User: The target is integrase.
Target sequence: MIGSTYIDFDKAQKTGLKLIRTGENPTFGLLIICGINLGLRISDLLTLDFEQLKAGKIGINEKKTGKKRFLDVNDNITTALKYFKDDLRHERGGMVFVSQKGTIYSQQHVNRLIKKYFKGERISSHSLRKTFGRRVWENNGESEKALMYLSDIFQHSSIAETRKYLGITASEITDIYMNL
Starting minibinder: DDEALFDSDDDEAFDDEQFDAMVRALNRYVARYGRDGALATEEFYRLYRRRDRKALRDLYRRLRRALQ

The predicted pose of the binder on its target:
Amino acid sequence: MIGSTYIDFDKAQKTGLKLIRTGENPTFGLLIICGINLGLRISDLLTLDFEQLKAGKIGINEKKTGKKRFLDVNDNITTALKYFKDDLRHERGGMVFVSQKGTIYSQQHVNRLIKKYFKGERISSHSLRKTFGRRVWENNGESEKALMYLSDIFQHSSIAETRKYLGITASEITDIYMNL
Amino acid sequence: DDEALFDSDDDEAFDDEQFDAMVRALNRYVARYGRDGALATEEFYRLYRRRDRKALRDLYRRLRRALQ
């Protein structure tokens, strides 16, 4: 199993809201909340604006096909957005993930922030999308049907790719042979 | 090298490594040019959302020339 792993969804949600609520790093807190609740690739997440988030529906052009698809903004996100109502970026519908100096967040910068707030050997900016996928799978009875939908959402070539991406092991196959 | 990431005229998908290279160039441009840098950032977001790979490559080359 190579690459990053997921973060516990509830821990990520609580951490994101705390960063927003306390003012420690509200922009990064919102990045966590959006990341675990939208399932976007990190580069698509980093290019969101407040107009999209306020509209309640986010249009994304798929990287490979160019086809447009829409994601819904859920209550976890809208609750977090309430803390930004006096932020000029929110007021103007502008770019979300920029510093006050106008510098935009890179994937490398997000990696540093993720590692600062979440402990784990294989935690990275890519962990947010995995956290979304793992939660969806768990909330839908850990079913093959859920993996099919996630495969489509993630634009994976197979359910097997999605299983590997989410860190779902194949130990049950061994049990089939051992219980004969 | 960042510049090598944009050498191909191939219209393949814009990957994470290219994203960060563009962001580094944009942030340097913002630091040097202020308001003009902010306009370049808005141009980047517009082009990225449209998946306009050729225009993104052209933007990167323009930024690199301006930063030399």
């Amino acid at each position: 199993m190579i690459g990053s792993t997921y973060i516990d969804f509830d821990k990520a949600q609580k951490t994101g809201l705390k960063l927003i609520r306390t003012g420690e790093n509200p922009t990064f807190g919102l990045l966590i909340i959006c990341g675990i609740n939208l399932g976007l690739r990190i580069s698509d997440l980093l290019t969101l604006d407040f107009e999209q988030l306020k509209a309640g529906k986010i249009g994304i052009n798929e990287k490979k096909t160019g086809k447009k698809r829409f994601l819904d903004v859920n209550d976890n996100i809208t609750t977090a957005l309430k803390y930004f109502k006096d932020d000029l970026r929110h007021e103007r519908g502008g770019m979300v993930f920029v510093s006050q100096k106008g510098t935009i967040y890179s994937q490398q910068h997000v990696n540093r922030l993720i590692k600062k707030y979440f402990k784990g050997e294989r935690i990275s900016s890519h962990s947010l999308r995995k956290t979304f996928g793992r939660r969806v799978w768990e909330n839908n009875g850990e079913s093959e049907k859920a993996l099919m939908y996630l495969s489509d959402i993630f634009q994976h070539s197979s359910i097997a790719e999605t299983r590997k991406y989410l860190g779902i092991t194949a130990s049950e196959i061994t049990d089939i042979y051992m219980n004969l | 090298d960042d510049e090598a990431l944009f050498d191909s005229d191939d219209d393949e998908a814009f990957d994470d490594e290219q994203f960060d290279a563009m962001v580094r160039a944009l942030n340097r441009y913002v630091a040097r040019y202020g308001r003009d840098g902010a306009l370049a950032t808005e141009e980047f977001y517009r082009l990225y959302r449209r998946r306009d790979r050729k225009a993104l490559r052209d933007l990167y080359r323009r930024l690199r020339r301006a930063l030399q």

All structures and binding outcomes here are computational predictions, and none has been measured.

Characterise the binding outcome of N27Q.

Model: Binding is predicted to be impaired, so the starting design remains the parent. The binder's Asn27, in helix 2, rests against target Thr103 and hydrogen-bonds to the backbone of Ile104. Gln27 keeps the packing but loses the bond, probably because its extra methylene carries the amide out of position. Binder Asp20 also loses its bond to the target's Gln108 backbone.

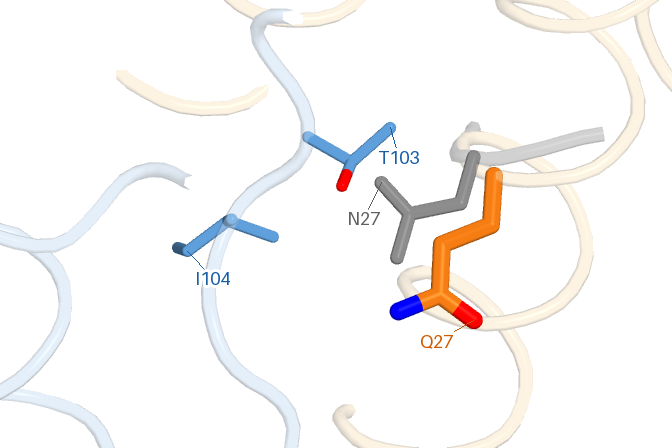
N27Q is shown near target Thr103 and Ile104, with the old side chain gray, the new one orange and target residues blue. Each close-up shows one of several predicted models, with close polar atoms joined by dashes; the text counts only contacts that most of the models share.

User: Is the F19A+Y45A variant predicted to be the better binder here?

Model: No, it is predicted worse, and the parent stays. Phe19 in binder helix 2 covers target Ser43, Leu46 and Thr47, whereas Ala19 only grazes Ser43. Tyr45 in helix 3 meets target Thr47, Met95 and Ile104, of which Ala45 keeps just Met95. Removing both rings probably costs too much buried surface, though their shares cannot be separated.

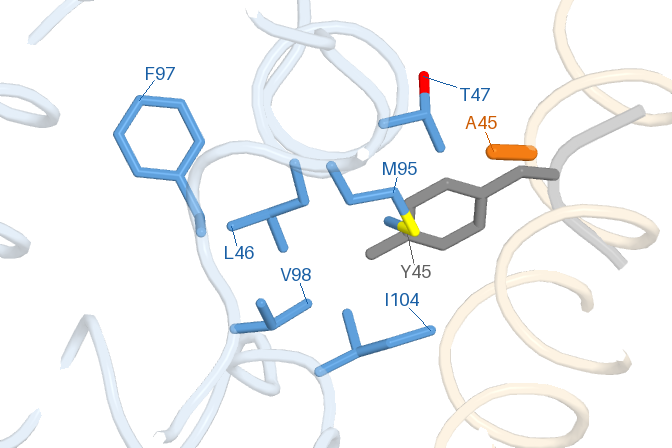
Y45A is shown with target residues including Thr47, Met95 and Ile104.

User: What is the expected affinity change for the T41L variant?

Model: An increase is expected, and this becomes the parent. Thr41 in binder helix 3 touches target Met95 and Ile104; Leu41 touches only Ile104. Binder Tyr45 loses its own Ile104 contact, while Tyr48 gains a hydrogen bond to the target's Asp44 backbone. Leucine may be the better hydrophobic partner for isoleucine, and it generally suits a helix better than threonine.

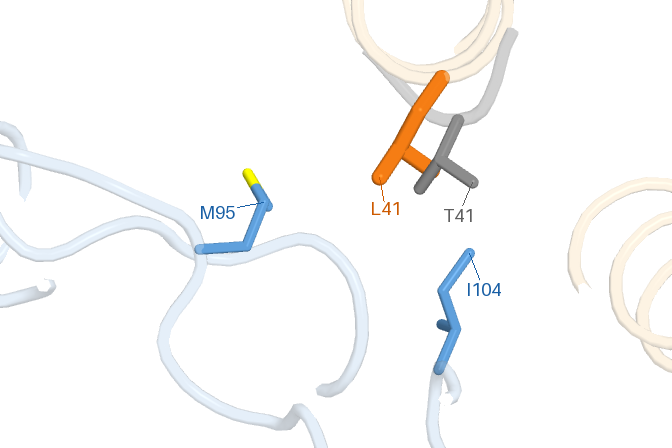
T41L is shown beside target Met95 and Ile104.

User: What's L5P likely to do to binding?

Model: Likely diminish it, so Leu5 stays. Neither residue at this position in binder helix 1 has a lasting target contact. Yet the pose shifts, and binder Arg49 loses its hydrogen bond to the target's Thr47 backbone. Proline disrupts helices, so the effect may travel through the binder's fold.

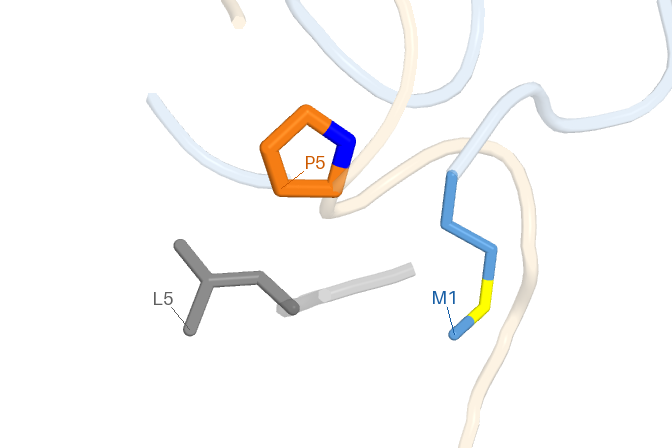
L5P is shown with target Met1, the old binder overlaid on the new pose.

User: Tell me if R51S compromises binding.

Model: Yes, binding is predicted to be severely compromised, and the change is dropped. From a binder loop, Arg51 forms a salt bridge with target Asp44, hydrogen-bonds to the Asn61 backbone and lies against Asn61 and Lys63. Ser51 still touches and bonds to Asn61 but loses the other two partners. It appears to lack the length and charge needed to span this site.

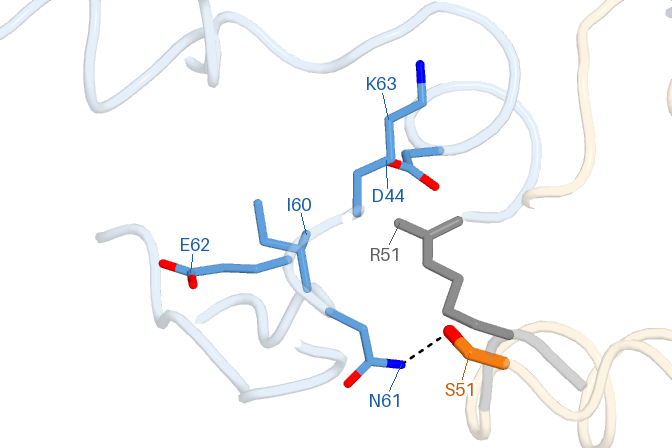
R51S is shown among target residues including Asp44, Asn61 and Lys63.

User: Characterise the binding outcome of F19K.

Model: Binding is predicted to be greatly impaired, so the parent keeps Phe19. Its ring lies on target Ser43, Leu46 and Thr47. The lysine variant has no reliable pose from which to read contacts, but a flexible, charged chain is plausibly a poor substitute on this uncharged patch.

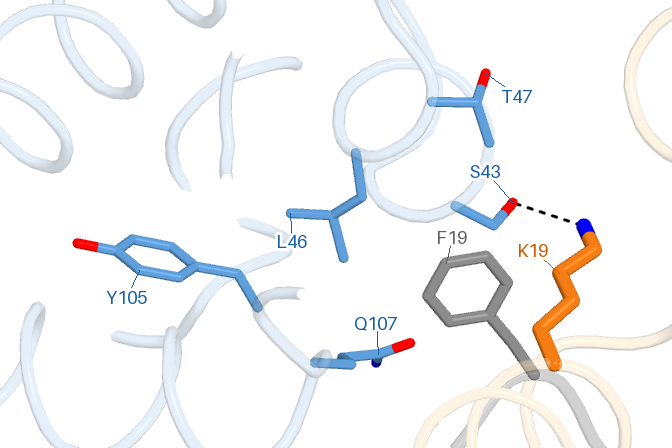
F19K is shown with target residues including Ser43, Leu46 and Thr47.

User: Is the D2E variant predicted to be the better binder here?

Model: No, it is predicted comparable, and the parent is unchanged. Neither Asp2 nor Glu2, at the start of binder helix 1, stays in touch with the target. A small extension that preserves the charge seems to matter little there.

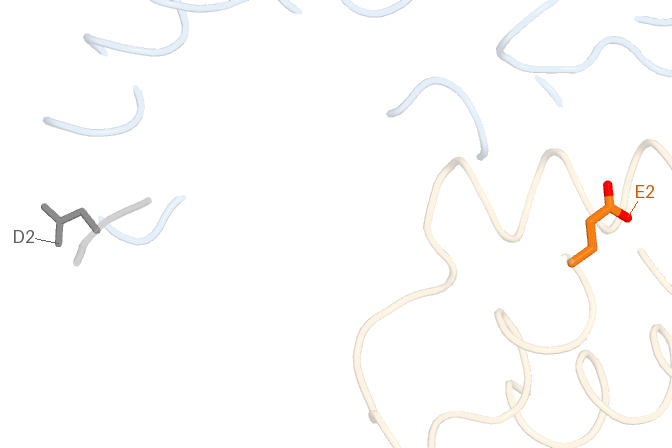
D2E is shown with the old binder overlaid on the new pose and no target residue close enough to draw.

User: What is the expected affinity change for the D16F+R51W variant?

Model: A decrease is expected, so neither change is kept. In the parent, Asp16 in binder helix 2 hydrogen-bonds to target His126; Phe16 instead leans on Gln107. Trp51 still touches target Asn61 but gives up arginine's backbone bond, Lys63 contact and salt bridge to Asp44. The pose also shifts. Losing that bridge fits the R51S result, although the change at 16 may contribute.

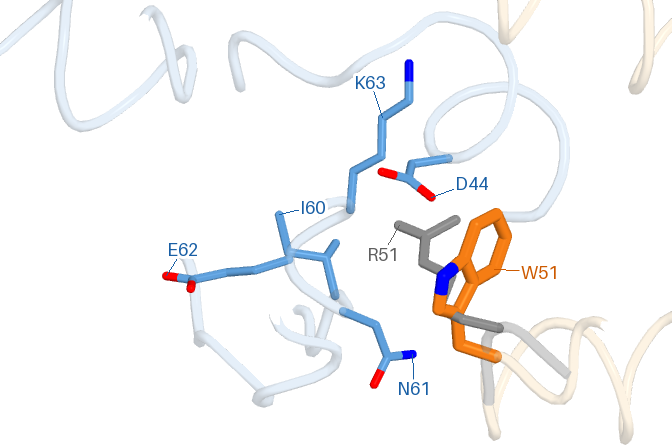
R51W is shown among target residues including Asp44, Asn61 and Lys63.

User: What's V23F likely to do to binding?

Model: Likely diminish it sharply, so Val23 stays. This residue in binder helix 2 sits against target Ile104 and Ser106. With phenylalanine, the binder cannot be placed with confidence. A reasonable inference is that the space fits a compact hydrophobic group and cannot take a ring.

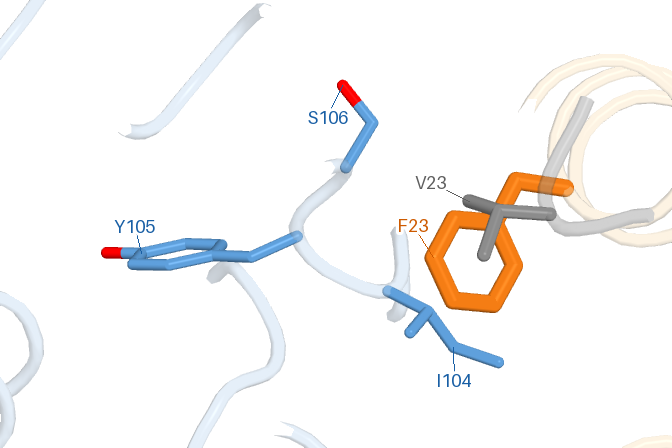
V23F is shown beside target Ile104, Tyr105 and Ser106.

User: Tell me if D7L+L26V compromises binding.

Model: Yes, it is predicted to, and the parent stands. Position 7 in binder helix 1 has no steady target contact before or after. Leu26 in helix 2 reaches target Ile104, but the shorter Val26 does not. Binder Phe44 and Tyr45 pick up Ile104 contacts, while Tyr48 loses its bond to the target's Asp44 backbone. The shortening is a plausible cause, but it is not tested alone.

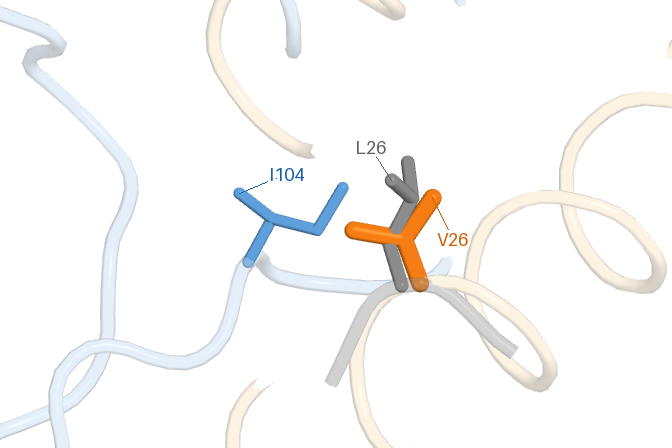
L26V is shown beside target Ile104.

User: Characterise the binding outcome of R49Y+R51L.

Model: Binding is predicted to be heavily impaired, and both arginines stay. Arg49 in binder helix 3 forms a salt bridge with target Asp49, hydrogen-bonds to the Thr47 backbone and uses its own backbone to bond to Asn61. Arg51 pairs with target Asp44. The variant yields no trustworthy pose. Neither replacement can form a salt bridge, which probably matters, but the separate cost at 49 is unknown.

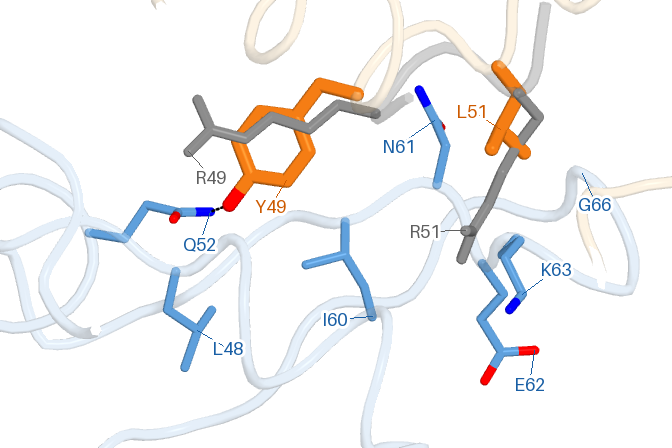
R49Y+R51L is shown with target residues including Gln52, Asn61 and Lys63.

User: Is the D20L variant predicted to be the better binder here?

Model: No, it is predicted far worse and is not kept. Asp20 in binder helix 2 sits by target Ser106 and Gln107 and hydrogen-bonds to the backbone of Gln107 and Gln108. The leucine variant's placement is too uncertain to describe. Leucine is similar in size but cannot accept hydrogen bonds, so it would probably leave those backbone groups without a partner.

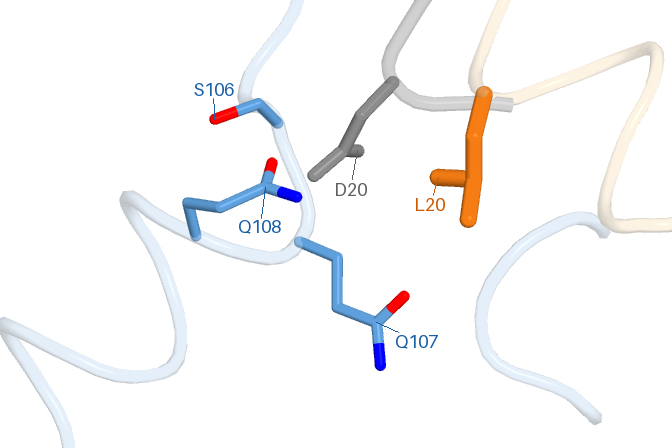
D20L is shown beside target Ser106, Gln107 and Gln108.

User: What is the expected affinity change for the D2K+F44S variant?

Model: A large decrease is expected, so the parent stays. Binder position 2 remains clear of the target. Phe44 in helix 3 only brushes target Thr47, and Ser44 makes no lasting contact. The pose shifts, breaking binder Tyr48's hydrogen bonds to target Asp44 and binder Arg49's backbone bond to Asn61. Phe44 may support the binder's own packing, though the charge reversal at 2 cannot be excluded.

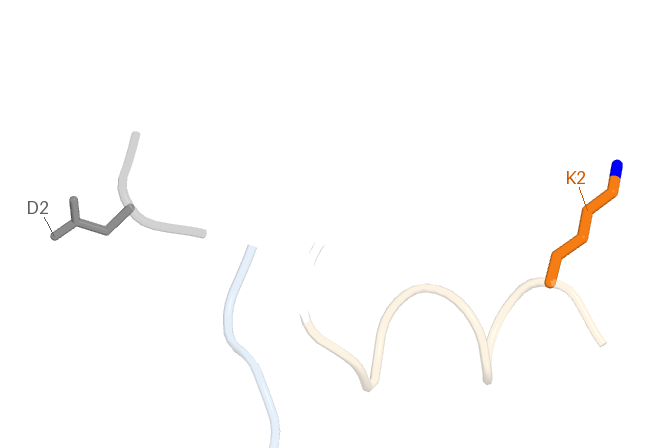
D2K is shown with the old binder overlaid on the new pose and no target residue close enough to draw.

User: What's D10F+R53H likely to do to binding?

Model: Likely diminish it, and neither change carries forward. Binder loop position 10 has no steady target contact with either side chain. Arg53 in helix 4 skims target Lys63; His53 does not, while binder Ala13 gains a contact there. These small differences do not explain the result.

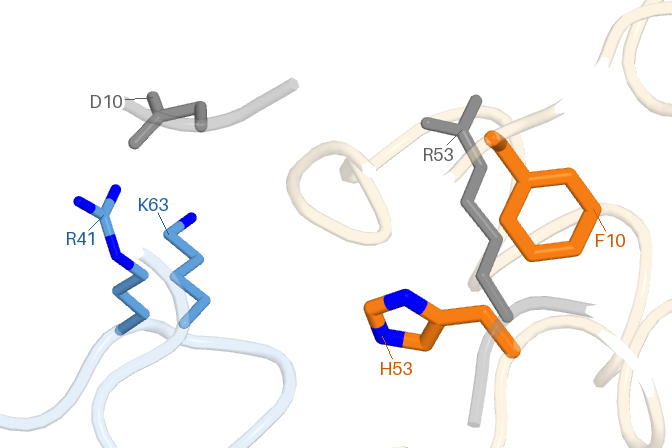
D10F+R53H is shown with target Arg41 and Lys63.

User: Tell me if Y45A+Y48W compromises binding.

Model: It doesn't; it is predicted to strengthen it, giving a new parent. Both positions lie in binder helix 3. Ala45 retains tyrosine's contacts with target Thr47 and Met95. Trp48 still lies on target Ser43 and Thr47 and hydrogen-bonds to Asp44, though tyrosine's bonds to Ser43 and the Asp44 backbone disappear.

Elsewhere, binder Arg49 gains packing on target Gln52 and a backbone-to-backbone bond with Asn61, and binder Val30 reaches Gly102. Binder Phe19 loses target Thr47, and Leu26 loses Ile104. A small residue one turn from a larger ring may let the helix settle better, but neither change earns the credit alone.

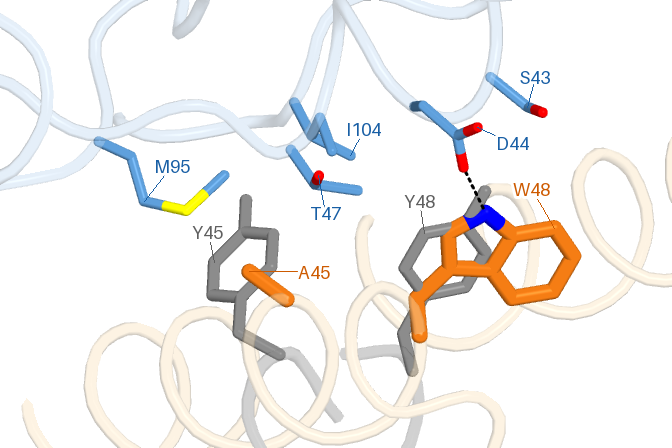
Y45A+Y48W is shown with target Ser43, Asp44, Thr47, Met95 and Ile104.

User: Characterise the binding outcome of D15S.

Model: Binding is predicted to improve, and the change is kept. Asp15, in the binder loop before helix 2, touches target Lys63 and forms a salt bridge with it. Ser15 has no steady target contact, but neighbouring Asp16 gains a hydrogen bond to target Gln107. Less charge in this acidic stretch may help Asp16 settle, and an exposed salt bridge is often worth little.

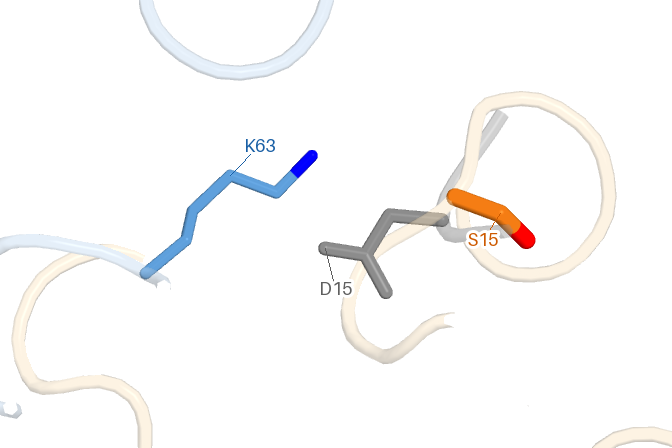
D15S is shown beside target Lys63.

User: Which design is best overall, and what does this target want from a binder?

Model: The best carries D15S+T41L+Y45A+Y48W. It is predicted to bind far better than the start, with a confidently modelled interface.

Final sequence: DDEALFDSDDDEAFSDEQFDAMVRALNRYVARYGRDGALALEEFARLWRRRDRKALRDLYRRLRRALQ

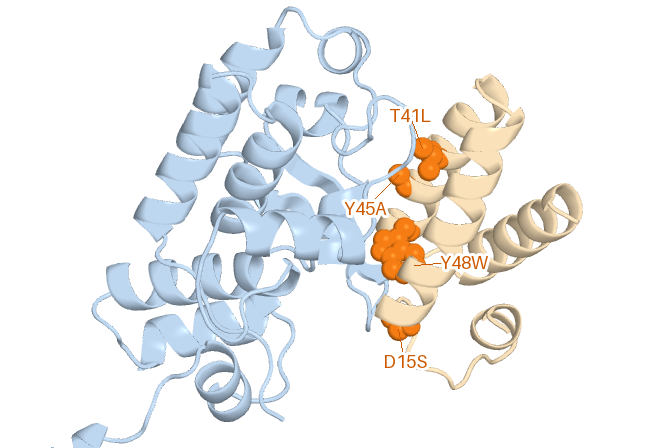
The whole final complex shows the target pale blue, the binder pale orange and the changed side chains as orange spheres.

The predictions favor an interface carried by binder helices 2 and 3 and the following loop. On helix 2, they favor an aromatic ring at 19 against target Ser43 and Leu46, and a compact hydrophobic residue at 23 against Ile104 and Ser106. Short polar groups suit 20 and 27, with aspartate bonding to target Gln107 and asparagine to the Ile104 backbone.

On helix 3, they favor leucine at 41 against target Ile104, and alanine at 45 together with tryptophan at 48 around target Thr47. Arginines at 49 and 51 supply the length and charge to pair with target Asp49 and Asp44, respectively, while also engaging Asn61. At 15, serine is preferred to aspartate despite the lost salt bridge.

The predictions disfavor lysine at 19, leucine at 20, a bulky ring at 23, a longer amide at 27 and loss of the arginine at 51. They also caution against proline in helix 1 and, less certainly, against shrinking Phe44, since residues with little target contact may still hold the binding surface in place.